Mutational analysis of a minibinder against a Lysobacter integron gene cassette protein

The starting design is a 90-residue, three-helix minibinder that lies against a largely helical surface of its target, an integron gene cassette protein from Lysobacter.

Target sequence: MDPISLEDLALLDVLQRIDHGHAPDDHSRTLRERLIESALAHADEDGTLALTDAGVERCKSLRHRMAADAEAAQVLKDREEAAQETEAP

Starting design: SSKEAEEFISKLKRDIARIGEMVLDIVEEIESPEGRKEFLRNFGKMLLINVRAQIARFIRRNPEDRKEALDFYYQLKSKIRRFFNRLINN

The predicted pose of the binder on its target:
């Protein structure tokens, strides 16, 4: 499975924010307009964004790719665990 | 260290610079100050996961370059954290 691209990271973030009900002014206007044009999101009567079925599926696919990245990163997590976290607030 | 490690590190440096420019563009367009902070926190976390994954995959294929890759990872992690913290705290 290919790693998630940097552009897809931004896409995943905005899709998740819409899915979680964040206000329209919490999103980049350019990304919002692209999502509507691509039929991944839809604006309701009061301007609230919601994911379309296609948007939900895209978000799920991107989340699966992020989970694969997290599993691939486990080696570095084991090393950080051994180093002991002393600088966390 | 091998030429493969130098090429991997150089490519990742370029990708991170590009994402930094993209982050600034996105932040400029988010109207809500709280929305900007939420984006920066969440995107920063996702970026670090992606970077860790790329480093881990490189080490798996190039175990002899492990020390060089880990040294770079810790430097990059620190830079990424500073970049996002500066933007969050202004």
């Amino acid at each position: 499975m290919d790693p998630i691209s940097l552009e897809d990271l931004a896409l995943l973030d905005v899709l998740q924010r819409i899915d979680h009900g964040h206000a329209p002014d919490d999103h980049s206007r350019t990304l919002r307009e692209r999502l509507i044009e691509s039929a991944l999101a839809h604006a309701d009567e009061d301007g609230t964004l919601a994911l379309t079925d296609a948007g939900v599926e895209r978000c799920k696919s991107l989340r699966h790719r992020m989970a694969a990245d997290a599993e691939a990163a486990q080696v570095l997590k084991d090393r950080e665990e051994a180093a002991q976290e002393t600088e966390a607030p | 260290s091998s030429k493969e490690a130098e090429e991997f590190i150089s490519k990742l440096k370029r990708d991170i610079a590009r994402i930094g420019e993209m982050v600034l563009d996105i932040v400029e367009e988010i109207e809500s100050p709280e929305g900007r902070k939420e984006f920066l926190r969440n995107f920063g976390k996702m970026l670090l996961i992606n970077v860790r994954a790329q480093i881990a995959r490189f080490i798996r294929r190039n175990p002899e370059d492990r020390k060089e890759a880990l040294d770079f990872y810790y430097q990059l992690k620190s830079k990424i954290r500073r970049f996002f913290n500066r933007l969050i705290n202004n």

The binder's second helix forms the middle of the interface, with Phe43, Met46 and Ile49 covering target Leu9, Ala10, Leu12 and Met66. Its first helix runs from target Leu6 to Thr30, the following loop meets target Asp25 to His27, and its third helix reaches target Leu76 and Glu80. All structures, and every gain, loss or lack of change, are computed rather than measured. Mutations are always in the binder, and each design is made from and compared with the working design, the best so far.

1. F43D ranks far worse than the starting design. Phe43, in helix 2, rests on target Leu9 and Ala10, and with aspartate the binder cannot be placed reliably. The likely cost is exchanging an aromatic ring for a charge against a nonpolar surface.

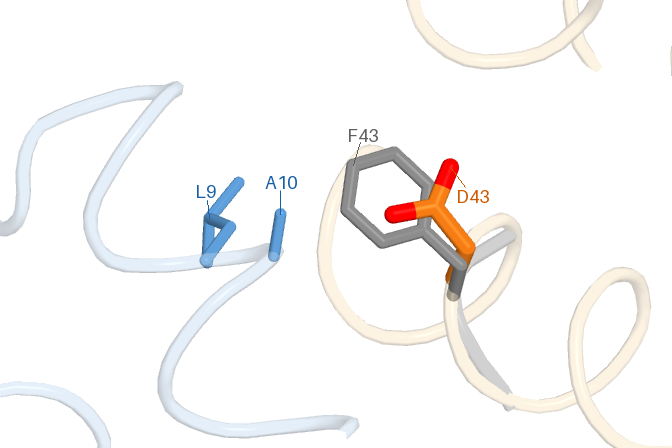
F43D overlaid on the starting pose near target Leu9 and Ala10, with the old side chain gray, the new one orange and target residues blue. Here and below, any dashes link polar atoms that lie close in one sampled model; the description keeps to bonds found in a majority of the models.

2. G35E with N50L is strongly disfavored by the calculation. In helix 2, Gly35 grazes target Arg17 and Asp26, while Asn50 hydrogen-bonds to target Asp69 and the Ile4 backbone. Leucine's side chain cannot make such bonds, but no dependable complex emerges, and either mutation could be responsible.

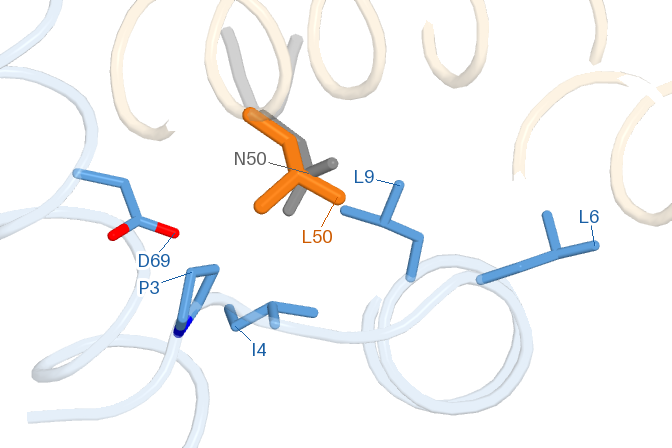
N50L beside target Ile4, Leu9 and Asp69.

3. G35S is expected to give a weaker binder. Its placement is uncertain, but even a small side chain may crowd the spot where glycine approaches target Arg17 and Asp26.

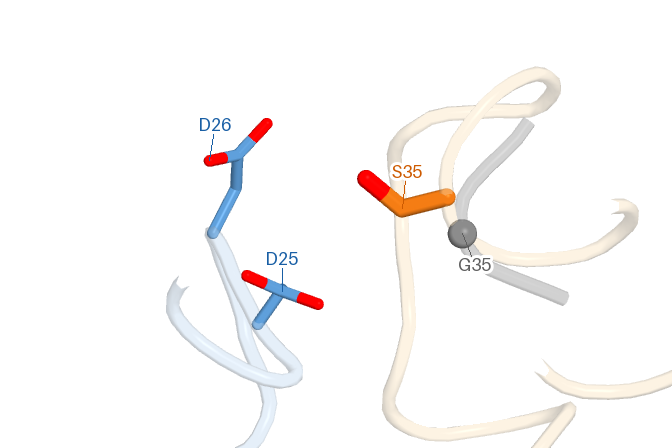
G35S near target Asp25 and Asp26.

4. With A56M, the modelled interaction gets weaker. Ala56 in helix 2 only brushes target Ala72 and Leu76, whereas methionine lies against Val75 and Leu76. However, binder Ile30, Ser32 and Met46 lose packing with target His27, Asp25 and Leu12, respectively, suggesting that the added bulk shifts the binder.

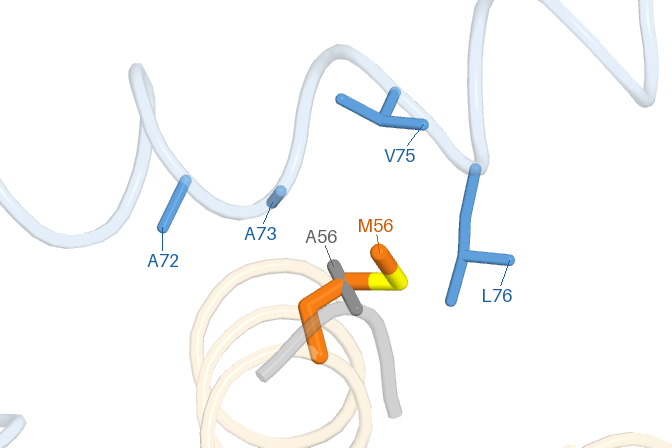
A56M with target Ala72, Val75 and Leu76.

5. G35E alone ranks far worse. No convincing binding mode remains, so this mutation could by itself account for design 2. Compared with serine, glutamate adds more bulk and a negative charge near target Asp26, plausibly explaining the larger penalty.

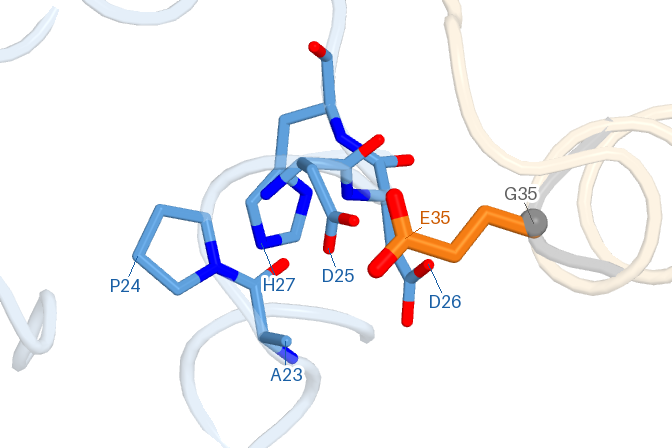
G35E overlaid on the starting pose near target Asp25, Asp26 and His27.

6. E29Y is expected to be a much weaker binder. Glu29, at the end of helix 1, hydrogen-bonds to target Ser28 and Thr30 and the backbone of Arg29 and Thr30. A carboxylate suits this start of a target helix, where backbone amides are exposed. Tyrosine probably cannot substitute, although its own contacts are unresolved.

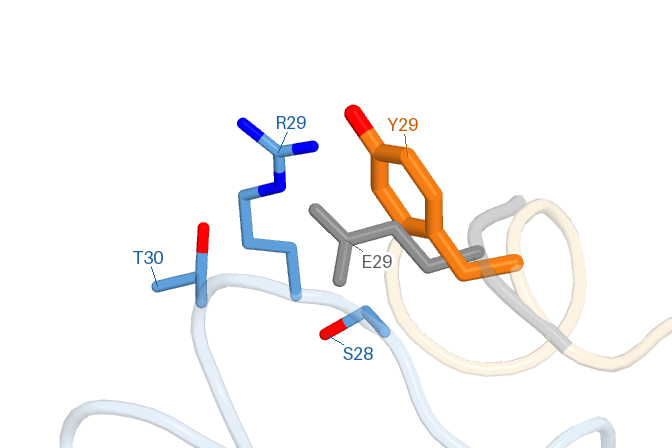
E29Y beside target Ser28, Arg29 and Thr30.

7. The calculation disfavors F39D with R57M. In helix 2, Phe39 lies against target Asp13; aspartate gains a salt bridge to target Arg17 but puts like charge beside Asp13. Met57 keeps arginine's contact with target Pro3 while losing Ala72 and the salt bridge to Asp69. Either electrostatic change may contribute.

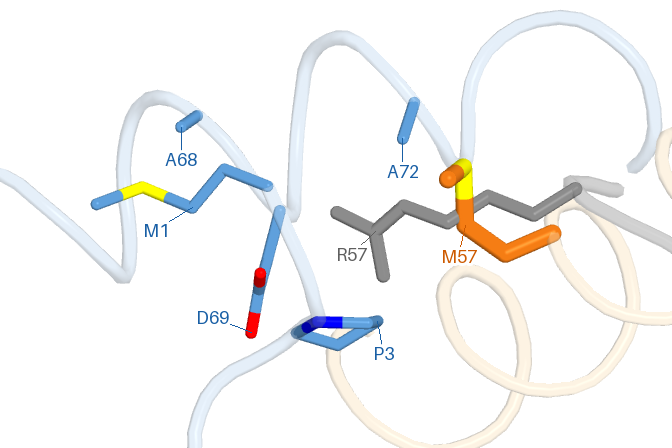
R57M with target Pro3, Asp69 and Ala72.

8. M46L, N50A, A56D and Y73F together rank far worse. They alter Met46's packing around target Leu9, add charge near target Leu76, and remove the groups that hydrogen-bond to target Ile4, Asp69 and Glu80. The resulting structure is uncertain, and these effects cannot be separated.

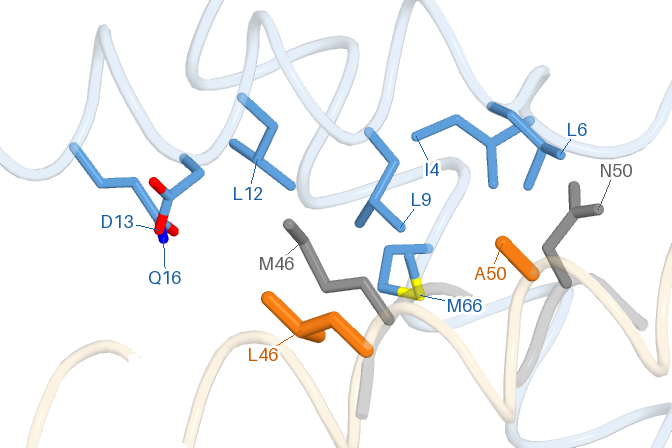
M46L and N50A among target Ile4, Leu9, Leu12 and Met66.

9. Under E29K, I49K, L70E and K77R, the modelled interaction gets much weaker. Lys29 reverses the charge facing target Ser28 and Thr30, while Lys49 and Glu70 bring charges to sites that covered target Met66 and Leu76. These seem likelier causes than Arg77, which could in principle keep the salt bridge to target Glu80, but no reliable pose is available.

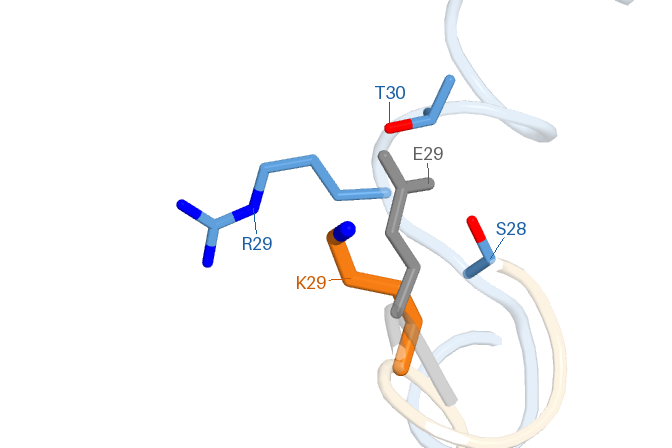
E29K near target Ser28, Arg29 and Thr30.

10. I19E with A53N is heavily disfavored. Ile19 in helix 1 contacts target Leu6, and Ala53 in helix 2 fits against target Asp69. The variant finds no clear placement, perhaps because of charge beside the leucine or crowding beside the aspartate.

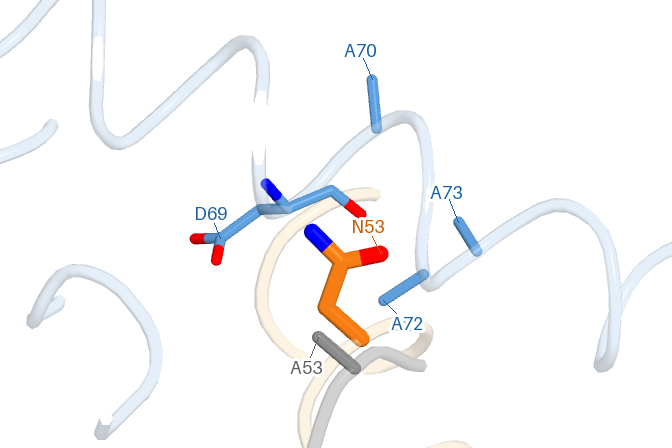
A53N beside target Asp69, Ala70, Ala72 and Ala73.

11. F39P ranks far worse, leaving the starting design as the working design. Proline removes the ring that lay on target Asp13 and probably distorts helix 2; the complex is no longer predicted with confidence.

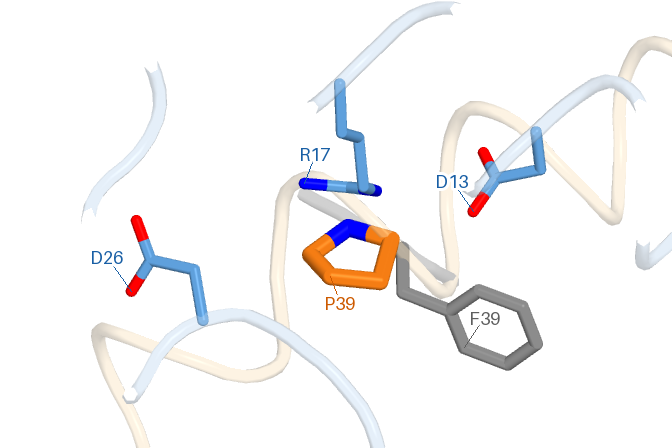
F39P overlaid on the starting pose near target Asp13, Arg17 and Asp26.

12. E29D with N62H ranks better and becomes the working design. Asp29 keeps the hydrogen bonds to target Ser28 and Thr30, and gains packing, a salt bridge and a backbone-to-backbone hydrogen bond with target Arg29. The shorter acid may draw the chains together. Loop position 62 has no consistent target contact before or after.

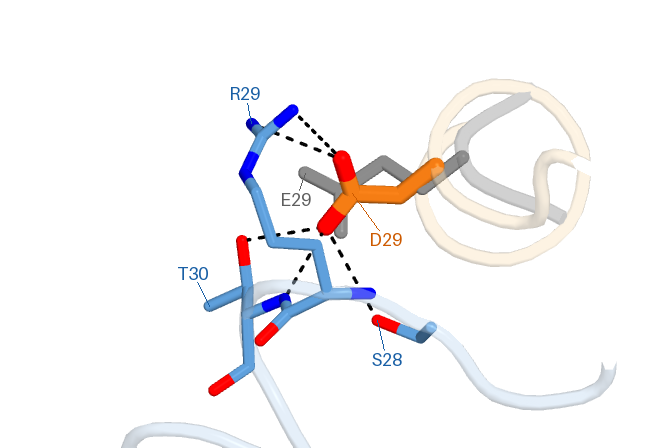
E29D with target Ser28, Arg29 and Thr30.

13. R18A, D29Q, E31R and M46R are expected to give a far weaker binder. Arg18 and Asp29 lose the charges that paired with target Glu7 and Arg29, and arginine replaces the methionine lying on target Leu9 and Met66. Any relief of repulsion between binder Glu31 and target Asp25 appears outweighed, though the new arrangement is unresolved.

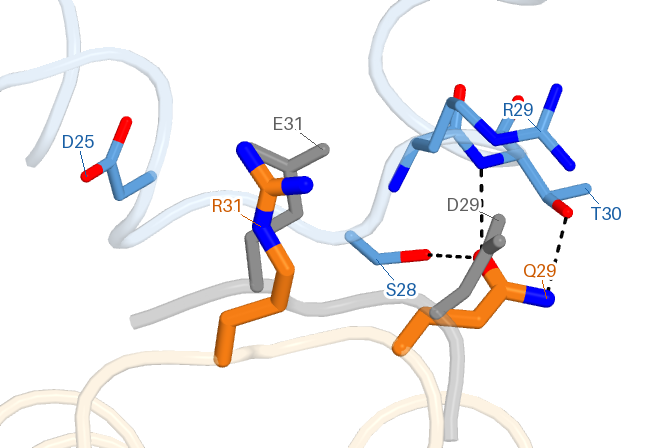
D29Q and E31R near target Asp25, Ser28, Arg29 and Thr30.

14. D15L with I16V, both in helix 1, ranks worse. Leu15 touches target Leu6 as aspartate did, and position 16 stays out of steady contact. Elsewhere, binder Met22 gains target Leu6, while Asn50 loses it and Arg57 loses target Pro3. These shifts do not clearly explain the result.

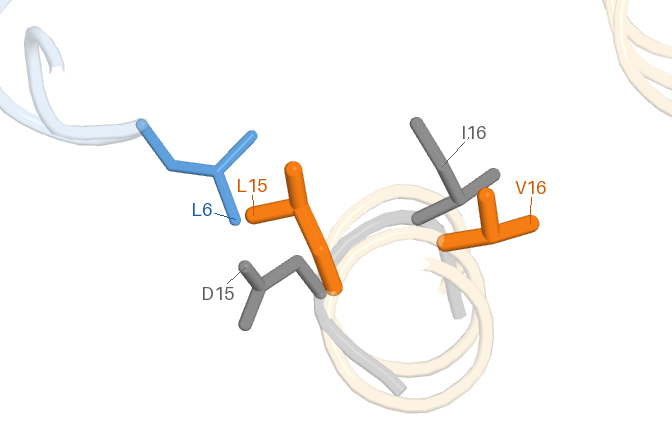
D15L and I16V with target Leu6.

15. The calculation favors D15L, N50A, R52L and I55V together, and all are carried forward. Leu15 stays on target Leu6, and in helix 2 Leu52 adds target Lys77 to arginine's contacts with Ala73 and Leu76. Ala50 gives up asparagine's hydrogen bonds, showing they are dispensable here. Val55 withdraws from target Leu76, which binder Ala56 and Ile59 now cover, while binder Arg66 pairs with target Glu80. Smaller side chains may let the helix settle differently, but no single mutation can be credited.

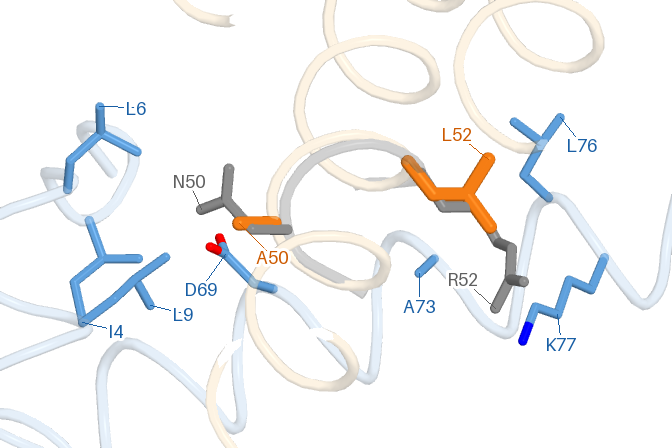
N50A and R52L with target Ile4, Asp69, Ala73, Leu76 and Lys77.

16. The reversion D29E weakens the modelled interaction, so aspartate stays. Glutamate still hydrogen-bonds to target Ser28 and Thr30 but loses the contacts with Arg29. Because the charge is unchanged, side-chain length appears to matter, supporting a role for E29D in design 12.

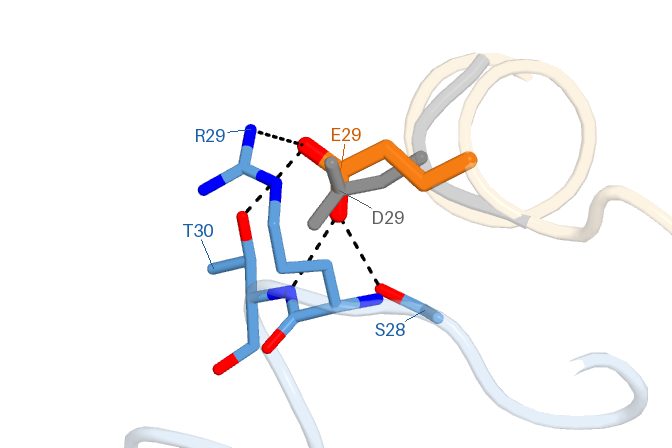
D29E beside target Ser28, Arg29 and Thr30.

17. A5L is expected to be a stronger binder and is retained. Neither residue at this helix 1 position steadily touches the target. Further along, binder Leu15, Arg18 and Met22 gain contacts with target Ile4, Leu6 and Glu7, respectively, although Met46 loses target Asp13. The benefit is presumably indirect.

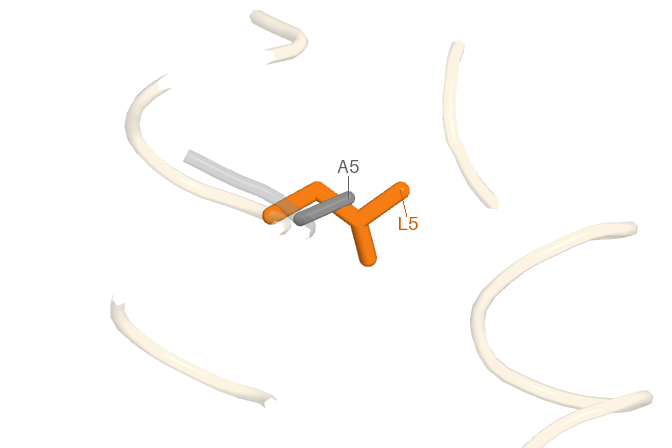
A5L, with no target residue close enough to be drawn.

18. K11R ranks better and joins the working design. Both lysine and arginine, in helix 1, only skim target Met1, so local contacts do not explain the gain. Elsewhere, binder Met46 recovers target Asp13, and binder Glu38 exchanges a backbone hydrogen bond to target Arg17 for a hydrogen bond to His22.

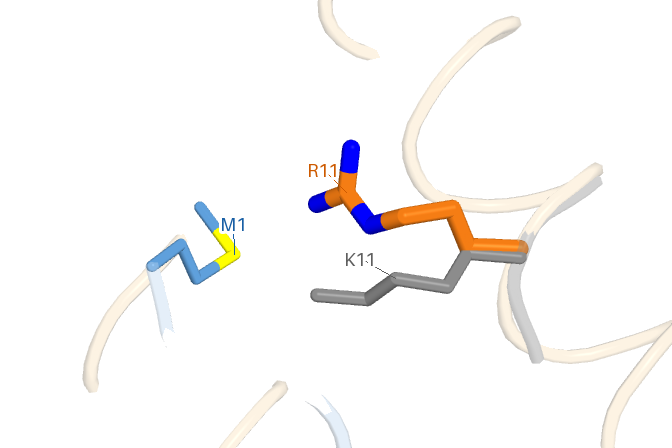
K11R near target Met1.

19. With G35K, E38Q, F39W and R57K, the modelled interaction gets far weaker. Beforehand, Gly35 and Phe39 lightly touch target Arg17, Glu38 bonds to target His22, and Arg57 pairs with target Asp69. The variant has no trustworthy pose. Designs 3 and 5 make losing glycine a plausible cause, though the other helix 2 mutations may contribute.

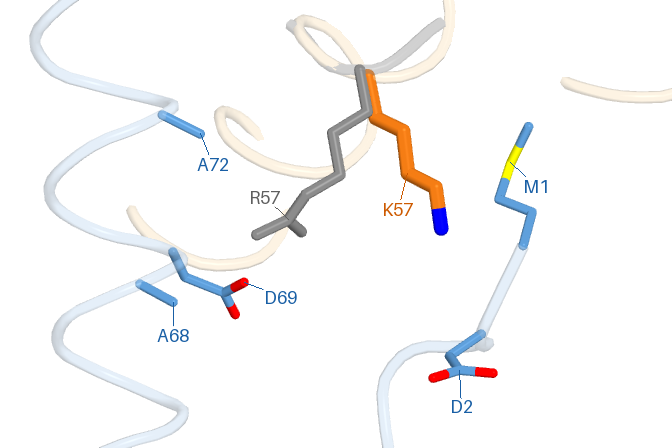
R57K overlaid on the working design's pose near target Asp2, Asp69 and Ala72.

The best overall is design 18, which ranks far better than the start and has a confidently predicted interface. It carries A5L, K11R, D15L, E29D, N50A, R52L, I55V and N62H.

Final sequence: SSKELEEFISRLKRLIARIGEMVLDIVEDIESPEGRKEFLRNFGKMLLIAVLAQVARFIRRHPEDRKEALDFYYQLKSKIRRFFNRLINN

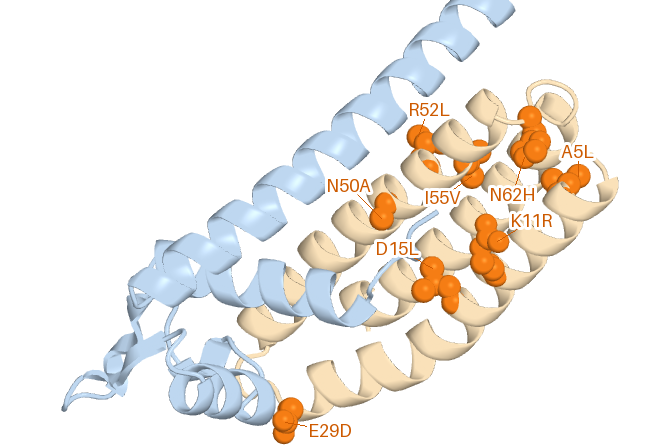
The final complex, with the target pale blue, the binder pale orange and side chains that differ from the start as orange spheres.

The predictions favor a largely nonpolar binding face: Leu15, Ile19 and Met22 around target Leu6; Phe43, Met46 and Ile49 across target Leu9 and Met66; and Leu52, Ala56 and Ile59 around target Leu76. Polar contacts border it, with binder Arg18, Arg57 and Arg66 pairing with target Glu7, Asp69 and Glu80, and the backbone of binder residues 31 and 32 bonding to target Asp25. At position 29, the calculations prefer a short acid against target Ser28 to Thr30. They also favor Leu5 and Arg11, for reasons that direct contacts do not reveal.

The clearest things to avoid, on the computed evidence of single mutations, are a side chain at Gly35, proline at 39, an acid at 43, a longer or aromatic residue at 29, and methionine's bulk at 56. Combined mutations suggest, less firmly, keeping charge away from binder positions 19, 46 and 49.